# Mutating a nanobody against ribosomal protein uL29

The target was uL29, a protein of the large ribosomal subunit, from Chloroflexota. Its site lay along two helical stretches that combined exposed phenylalanines and other nonpolar side chains with arginines and glutamates.

Target sequence: MRAKEVREMSLEKAEETLEDAREAFFKLRFQFATGQLPDTSKLRTARREIARIATVVREMERAQEVSK

Starting nanobody (VHH): DVQLVESGGGLVQAGGSLRVSCAASGRTSDIYVMGWFRQAPGKEREFVAAISPSSGRTYYADSVKGRFTISRDSAKNTVYLQMNSLKPEDTAVYYCAADEQIIDYSRGEVTTTIYWGQGTQVTVSS

Predicted complex (target, then binder):
């Protein structure tokens, strides 16, 4: 998911999207830990997805603090 | 760091029930999910169940769904696995696991660590 798409969400929806990305990541990590993840590049992709969404969520939170 | 201590394992007859618990201690604020894995002799460690402390969502392997229930006591940082209708095939060492996810929002970085307990033996006799 691209940062532009996240910025178009409400903060609540963006936070939910972050939670979904974190869930997807832990499932991949558990698959890796049990030898059931054939494509380990998916771990790096999922980690970067979390980082991207989290950065935008933080930007949105800071924008709310300033708008007061 | 995080330390995980399992308890409640033992010997039980087929069709019986057993409850195992896992207490987390140390720096637990960044634990995203806690769960259970098991490993039978000569087999790979396999996923059993997990619970997200933030959302309360639960996850089960197909082989235990409907028989096992995972739950959490947030006040005690403890996760429980209630195992009902036990079968000899459930015999294994049961490991508690915690997935720590630390998000550095300023750097856009994610650090993750899986912590494992020492394991508790569950033996189901026929």
């Amino acid at each position: 998911m691209r940062a532009k798409e996240v910025r178009e969400m409400s903060l609540e929806k963006a936070e939910e999207t972050l939670e979904d990305a974190r869930e997807a990541f832990f499932k991949l990590r558990f698959q890796f830990a049990t030898g059931q993840l054939p494509d380990t590049s998916k771990l790096r992709t999922a980690r970067r997805e979390i980082a991207r969404i989290a950065t935008v969520v933080r930007e949105m939170e800071r924008a709310q603090e300033v708008s007061k | 760091d995080v330390q995980l201590v399992e308890s409640g394992g033992g010997l039980v007859q087929a069709g019986g029930s057993l409850r195992v618990s896992c207490a987390a201690s140390g720096r637990t604020s960044d634990i995203y999910v806690m769960g259970w894995f098991r490993q039978a002799p000569g087999k790979e460690r396999e996923f059993v169940a997990a619970i997200s402390p933030s959302s309360g969502r639960t996850y089960y392997a197909d082989s235990v769904k409907g028989r096992f229930t995972i739950s959490r006591d947030s006040a005690k940082n403890t996760v429980y696995l209630q195992m009902n209708s036990l079968k000899p095939e459930d015999t294994a060492v049961y490991y508690c696991a915690a997935d720590e996810q630390i998000i550095d929002y300023s750097r856009g970085e994610v650090t993750t660590t899986i912590y494992w307990g020492q394991g508790t033996q569950v033996t189901v006799s026929s």

Numbering runs sequentially along each chain and follows no antibody scheme. Every structure and every effect on binding came from computation, not experiment. Each mutant was made from, and compared with, the best design so far, called the template.

## R to S at position 57 and Y to R at position 59

These two CDR2 mutations were likely a setback. Binder R57 had formed a salt bridge with target E23, while binder Y59 had hydrogen-bonded to that glutamate and rested against target F26 and K27. Serine made no lasting contact, and the new arginine sat near K27, where like charges probably repelled.

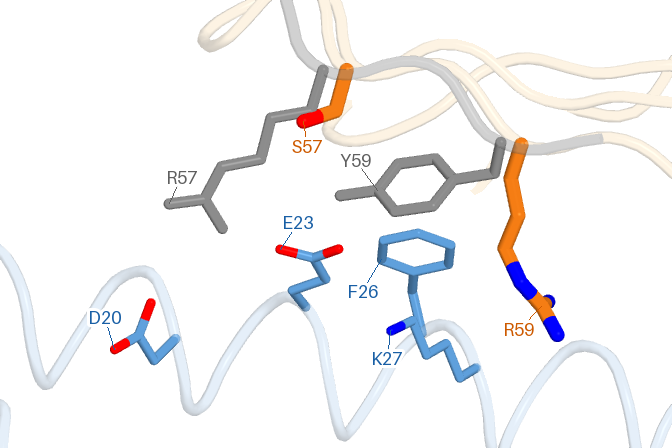
Y to R at position 59 and R to S at position 57, with old side chains gray, new ones orange, and target D20, E23, F26 and K27 blue. Only one of the repeated predictions is pictured each time, with dashes for its possible hydrogen bonds; the text counts only contacts that most of the models share.

## I to A at position 103 and T to N at position 113

Carrying these CDR3 mutations, the binder formed a weaker predicted interaction than the template did. Binder I103 had spanned target R22 and I50, whereas binder T113 had only grazed target R29. The mutant could not be placed reliably on the target, so its contacts were unknown.

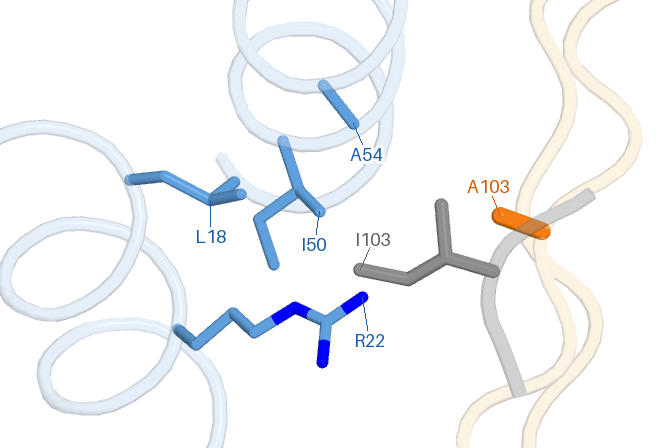
I to A at position 103, with target L18, R22, I50 and A54.

## V to M at position 33 and Y to P at position 105

This pair was predicted to preserve affinity, and the template stayed unchanged. In CDR1, methionine kept valine's contact with target F26 but lost F30. In CDR3, proline lay against target A54 and R58 as tyrosine had, and added a backbone hydrogen bond with T55. Gain and loss may have balanced.

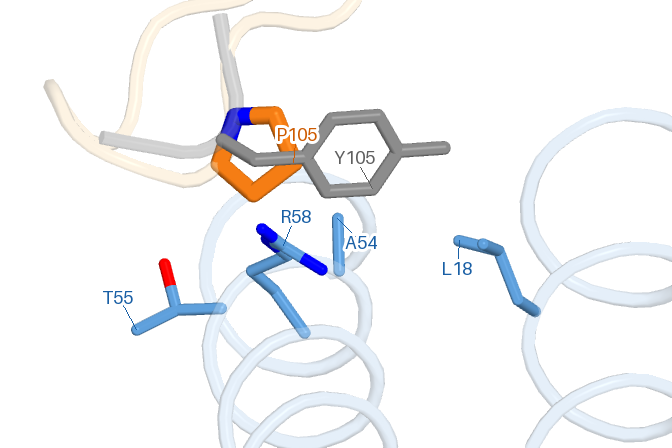
Y to P at position 105, with target L18, A54, T55 and R58.

## Y to F at position 32 and S to V at position 52

These mutations were likely an improvement, and both entered the template. In CDR1, phenylalanine gave up tyrosine's hydrogen bonds to target E19 and E23 but remained seated among E19, R22, E23 and F26. In CDR2, valine reached target E23 and F26 where serine had made no stable contact, and binder R57 also settled against E23. The added packing may have outweighed the lost bonds, though neither mutation was tested alone.

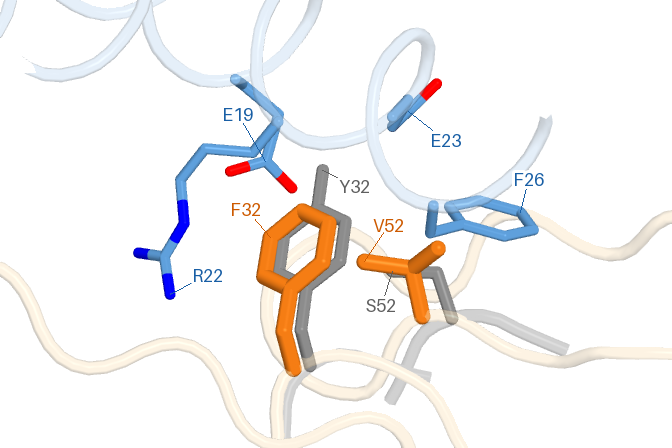
Y to F at position 32 and S to V at position 52, with target E19, R22, E23 and F26.

## V to W at position 33 and R to Y at position 57

With these two aromatics, the modelled interaction was far weaker than the template's. Tryptophan retained target F26 but lost F30, and tyrosine forfeited arginine's salt bridges to target D20 and E23. Binder F37, V52 and Y59 also lost or exchanged contacts, suggesting that the extra bulk disturbed the surrounding fit.

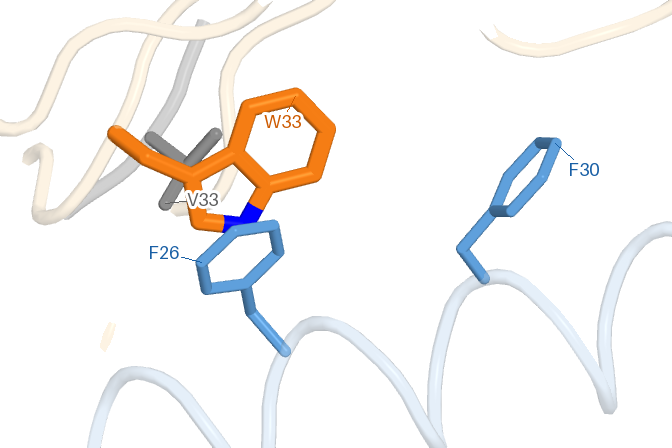
V to W at position 33, with target F26 and F30.

## Y to N at position 105 and T to I at position 112

Compared with the template, this pair was predicted to reduce affinity. Asparagine kept tyrosine's contact with target R58 but not A54. Isoleucine still met target F25 but lost threonine's packing and hydrogen bond with R29, and the salt bridge from binder D99 to that arginine disappeared too. Either mutation could have been responsible.

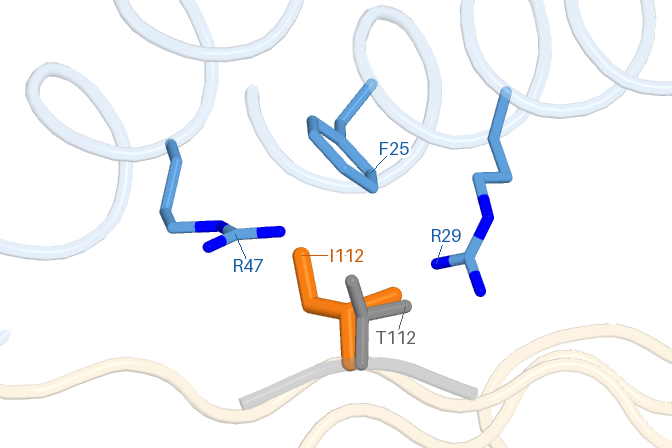
T to I at position 112, with target F25, R29 and R47.

## G to I at position 108

This CDR3 mutation was likely a setback. Isoleucine pressed against target A51, which glycine had only brushed, but binder V33 lost target F30 elsewhere. The loop may have depended on glycine's small size or backbone freedom.

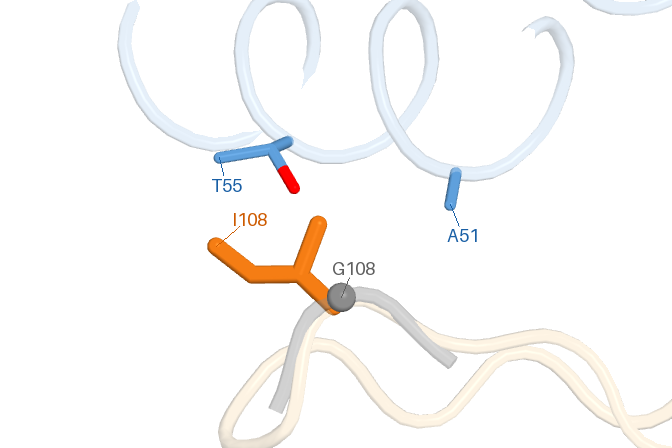
G to I at position 108, with target A51 and T55.

## Y to K at position 59

Carrying lysine here, the binder was expected to hold the target more weakly than the template did. Tyrosine's hydrogen bond to target E23 and packing against F26 and K27 gave way to a marginal contact with E23. Binder F32, V33 and F37 lost contacts as well, so the ring probably helped seat this whole face.

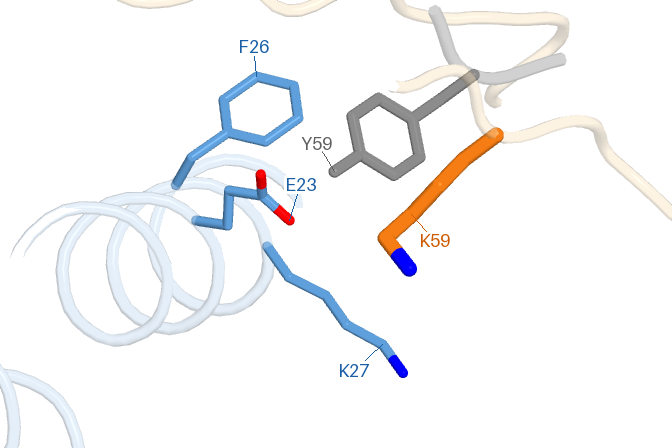
Y to K at position 59, with target E23, F26 and K27.

## Q to I at position 101

This CDR3 mutation was predicted to reduce affinity sharply. Glutamine had lain against target R22 and hydrogen-bonded to both its side chain and its backbone. Isoleucine scarcely reached target R22 or F25, and binder I103 lost R22 as well. A branched nonpolar side chain apparently could not replace that polar anchor.

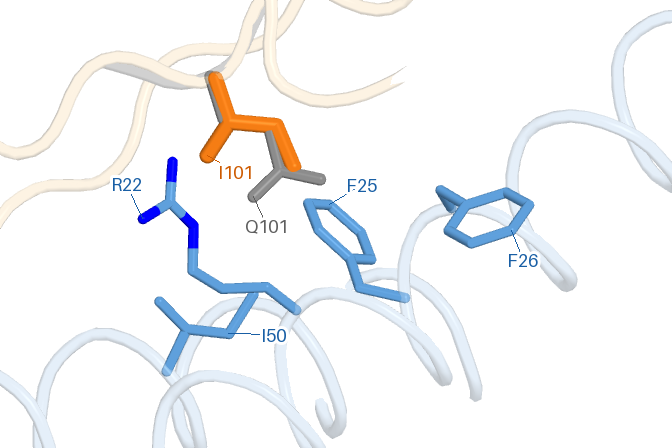
Q to I at position 101, with target R22, F25, F26 and I50.

## F to L at position 32

Leucine here was likely a step backward. Phenylalanine had covered target E19, R22, E23 and F26, while leucine held only R22. The breadth of the ring seemed to matter more than hydrophobicity alone.

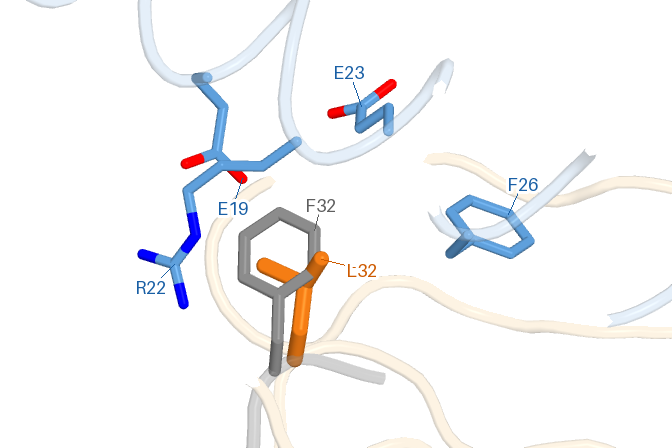
F to L at position 32, with target E19, R22, E23 and F26.

## D to G at position 99

With glycine at this CDR3 position, the computed interaction roughly matched that of the template, which was kept. Aspartate's salt bridge to target R29 and contact with F30 vanished, and binder Q101 and V110 lost hydrogen bonding. Q101 took over from binder Y59 against target F26, but the contacts did not fully explain the tolerance.

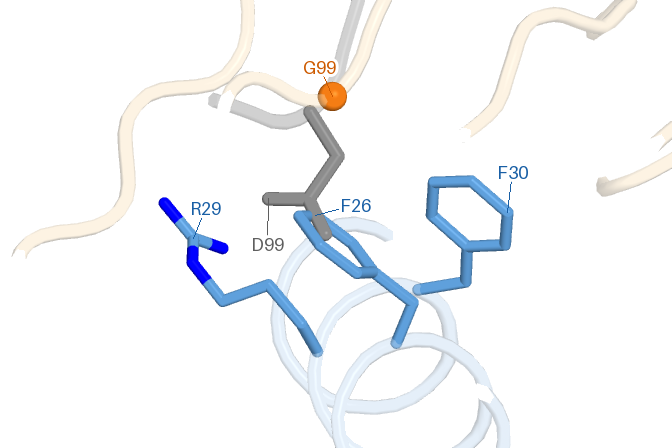
D to G at position 99, with target F26, R29 and F30.

## A to R at position 50 and Y to D at position 59

These CDR2 mutations were predicted to lower affinity. Where alanine had made only faint contact, arginine formed a salt bridge with target E23 and lay against F26 and the like-charged K27. Aspartate kept almost none of tyrosine's contacts, and binder F32, V33 and F47 each lost a target phenylalanine. The new bridge apparently could not repay those losses.

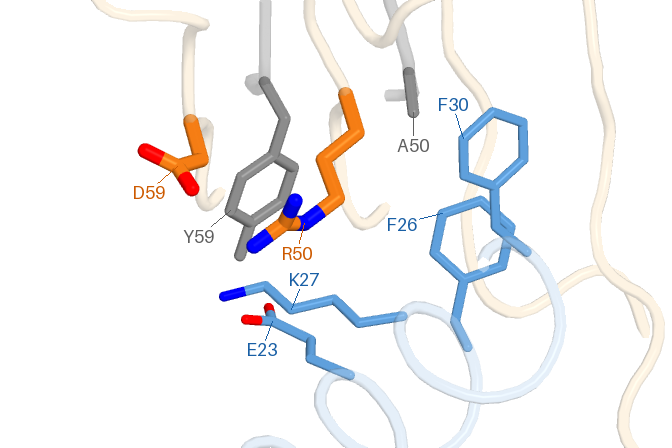
A to R at position 50 and Y to D at position 59, with target E23, F26, K27 and F30.

## G to D at position 108

This mutation was likely a setback. Aspartate, like glycine, only skimmed target A51, so the contacts offered no explanation. Since isoleucine had also fared worse, the loop may have favored glycine itself.

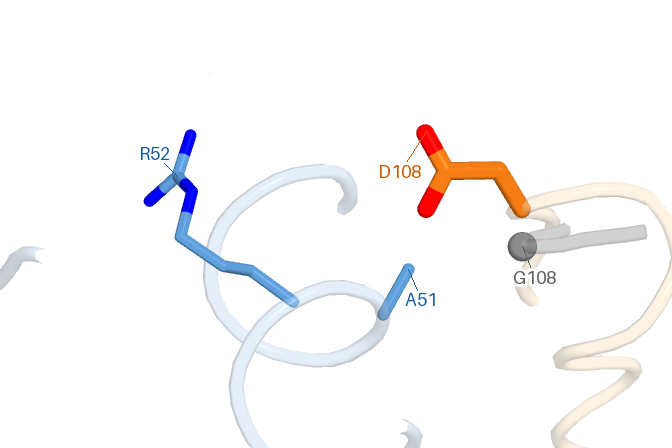
G to D at position 108, with target A51 and R52.

## S to D at position 106

Carrying this CDR3 mutation, the binder formed a stronger predicted interaction and became the new template. Serine had made no persistent contact, whereas aspartate formed a salt bridge with target R58. The gain probably came from pairing a nearby charge without sacrificing existing contacts.

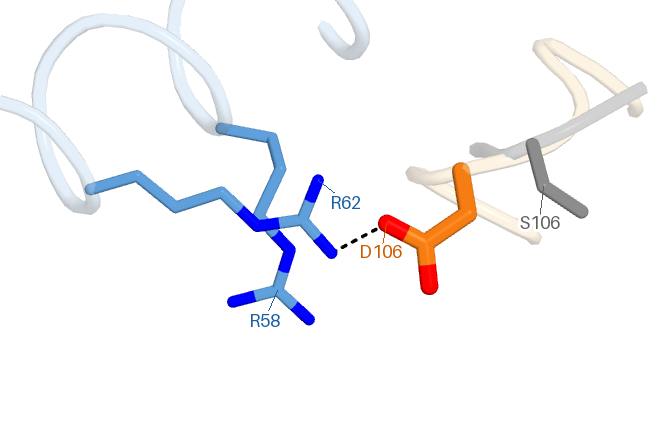
S to D at position 106, with target R58 and R62.

## V to E at position 110

Compared with the template, this CDR3 mutation was predicted to reduce affinity greatly. Valine had nestled among target R47, I50 and A51, with a backbone hydrogen bond to R47. Glutamate gained a salt bridge to R47 and contact with target F25, but lost the backbone bond and A51. Placing a charge on this partly nonpolar surface probably cost more than the bridge returned.

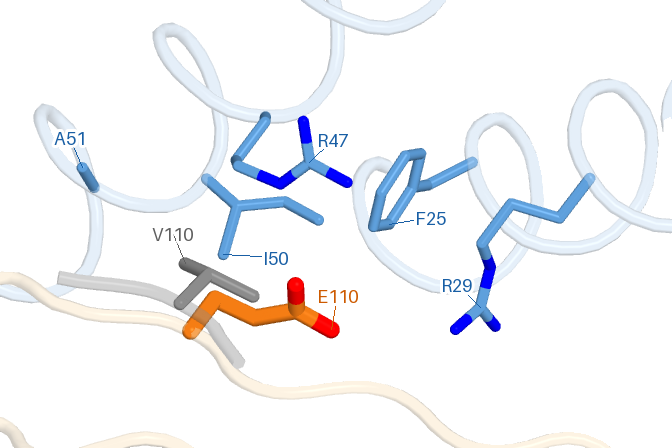
V to E at position 110, with target F25, R29, R47, I50 and A51.

## D to W at position 106 and I to Y at position 114

This CDR3 pair was likely a major setback. Tryptophan abandoned the salt bridge to target R58 and hardly reached R62. Tyrosine kept isoleucine's contacts with target R29 and F30, adding hydrogen bonds to their backbone and contact with target A33. However, binder V33 and D99 lost target F30, and binder Y105 lost target L18, so either bulky residue may have shifted the fit.

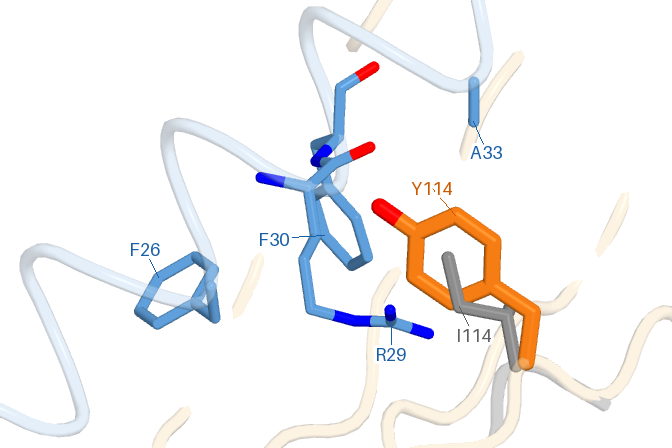
I to Y at position 114, with target F26, R29, F30 and A33.

## V to A at position 33 and T to A at position 112

These mutations were predicted to enhance affinity, and both joined the template. Binder A33 kept target F26 but released F30, while binder A112 stayed against target F25 and R29 without threonine's hydrogen bond. Binder A50 gained firm contact with F26. Smaller side chains may have let the surfaces sit closer, although the two effects could not be separated.

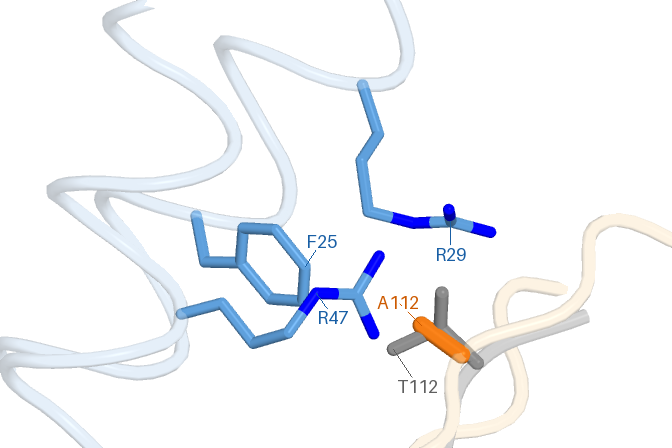
T to A at position 112, with target F25, R29 and R47.

## D to R at position 99

Arginine here was predicted to cut affinity severely. Aspartate had paired with target R29 and touched F30, but the mutant gave no dependable model of the complex. Because glycine had been tolerated in an earlier template, crowding or repulsion from R29 was a likelier cause than the missing salt bridge.

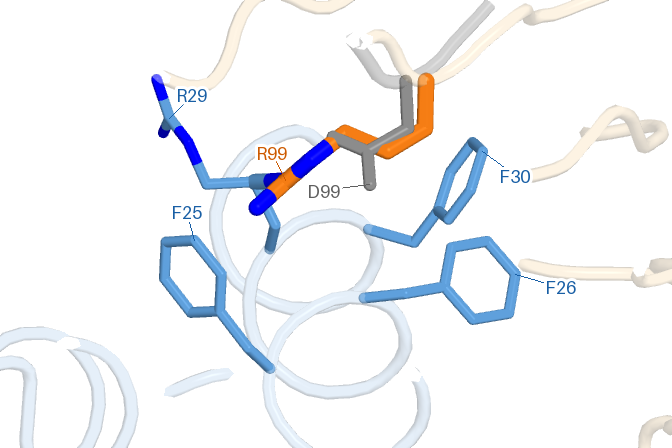
D to R at position 99, with target F25, F26, R29 and F30.

## The final design and what the target favored

The best design carried Y to F at position 32, V to A at position 33, S to V at position 52, S to D at position 106 and T to A at position 112. It was predicted to bind far better than the starting nanobody, with moderate confidence in the modelled interface.

Final sequence: DVQLVESGGGLVQAGGSLRVSCAASGRTSDIFAMGWFRQAPGKEREFVAAIVPSSGRTYYADSVKGRFTISRDSAKNTVYLQMNSLKPEDTAVYYCAADEQIIDYDRGEVTATIYWGQGTQVTVSS

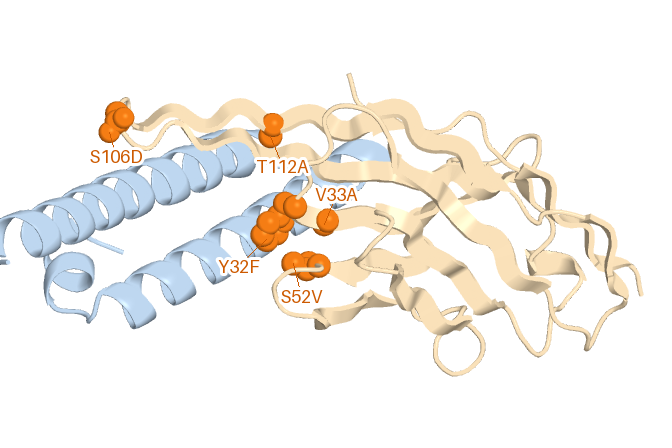
The final complex, with the target pale blue, the binder pale orange and side chains that differ from the start as orange spheres.

Around target F26 and F30, the predictions favored a close nonpolar fit. Binder F32 and Y59, with framework F37 and F47, supplied rings, while binder A50, V52 and I114 filled in around them. Alanines at binder positions 33 and 112 were favored as a pair. At the neighboring target E23, binder R57 supplied a positive charge and Y59 a hydrogen bond.

In CDR3, the predictions favored glutamine at 101 to hydrogen-bond with target R22, and nonpolar side chains at 103 and 110 against target I50. They also preferred glycine at 108, and aspartate at 106, which paired with target R58 and R62 in the final model. Binder Y105 covered target A54 and R58, though proline was tolerated in a double mutant.

The predictions disfavored a charged residue in place of binder Y59, leucine at 32, isoleucine at 101, glutamate at 110 and arginine at 99, where aspartate or glycine served. Both double mutants that put two aromatics at previously nonaromatic positions fared far worse. A new salt bridge was favored where it extended the interface, but not where it came at the expense of existing packing and hydrogen bonds.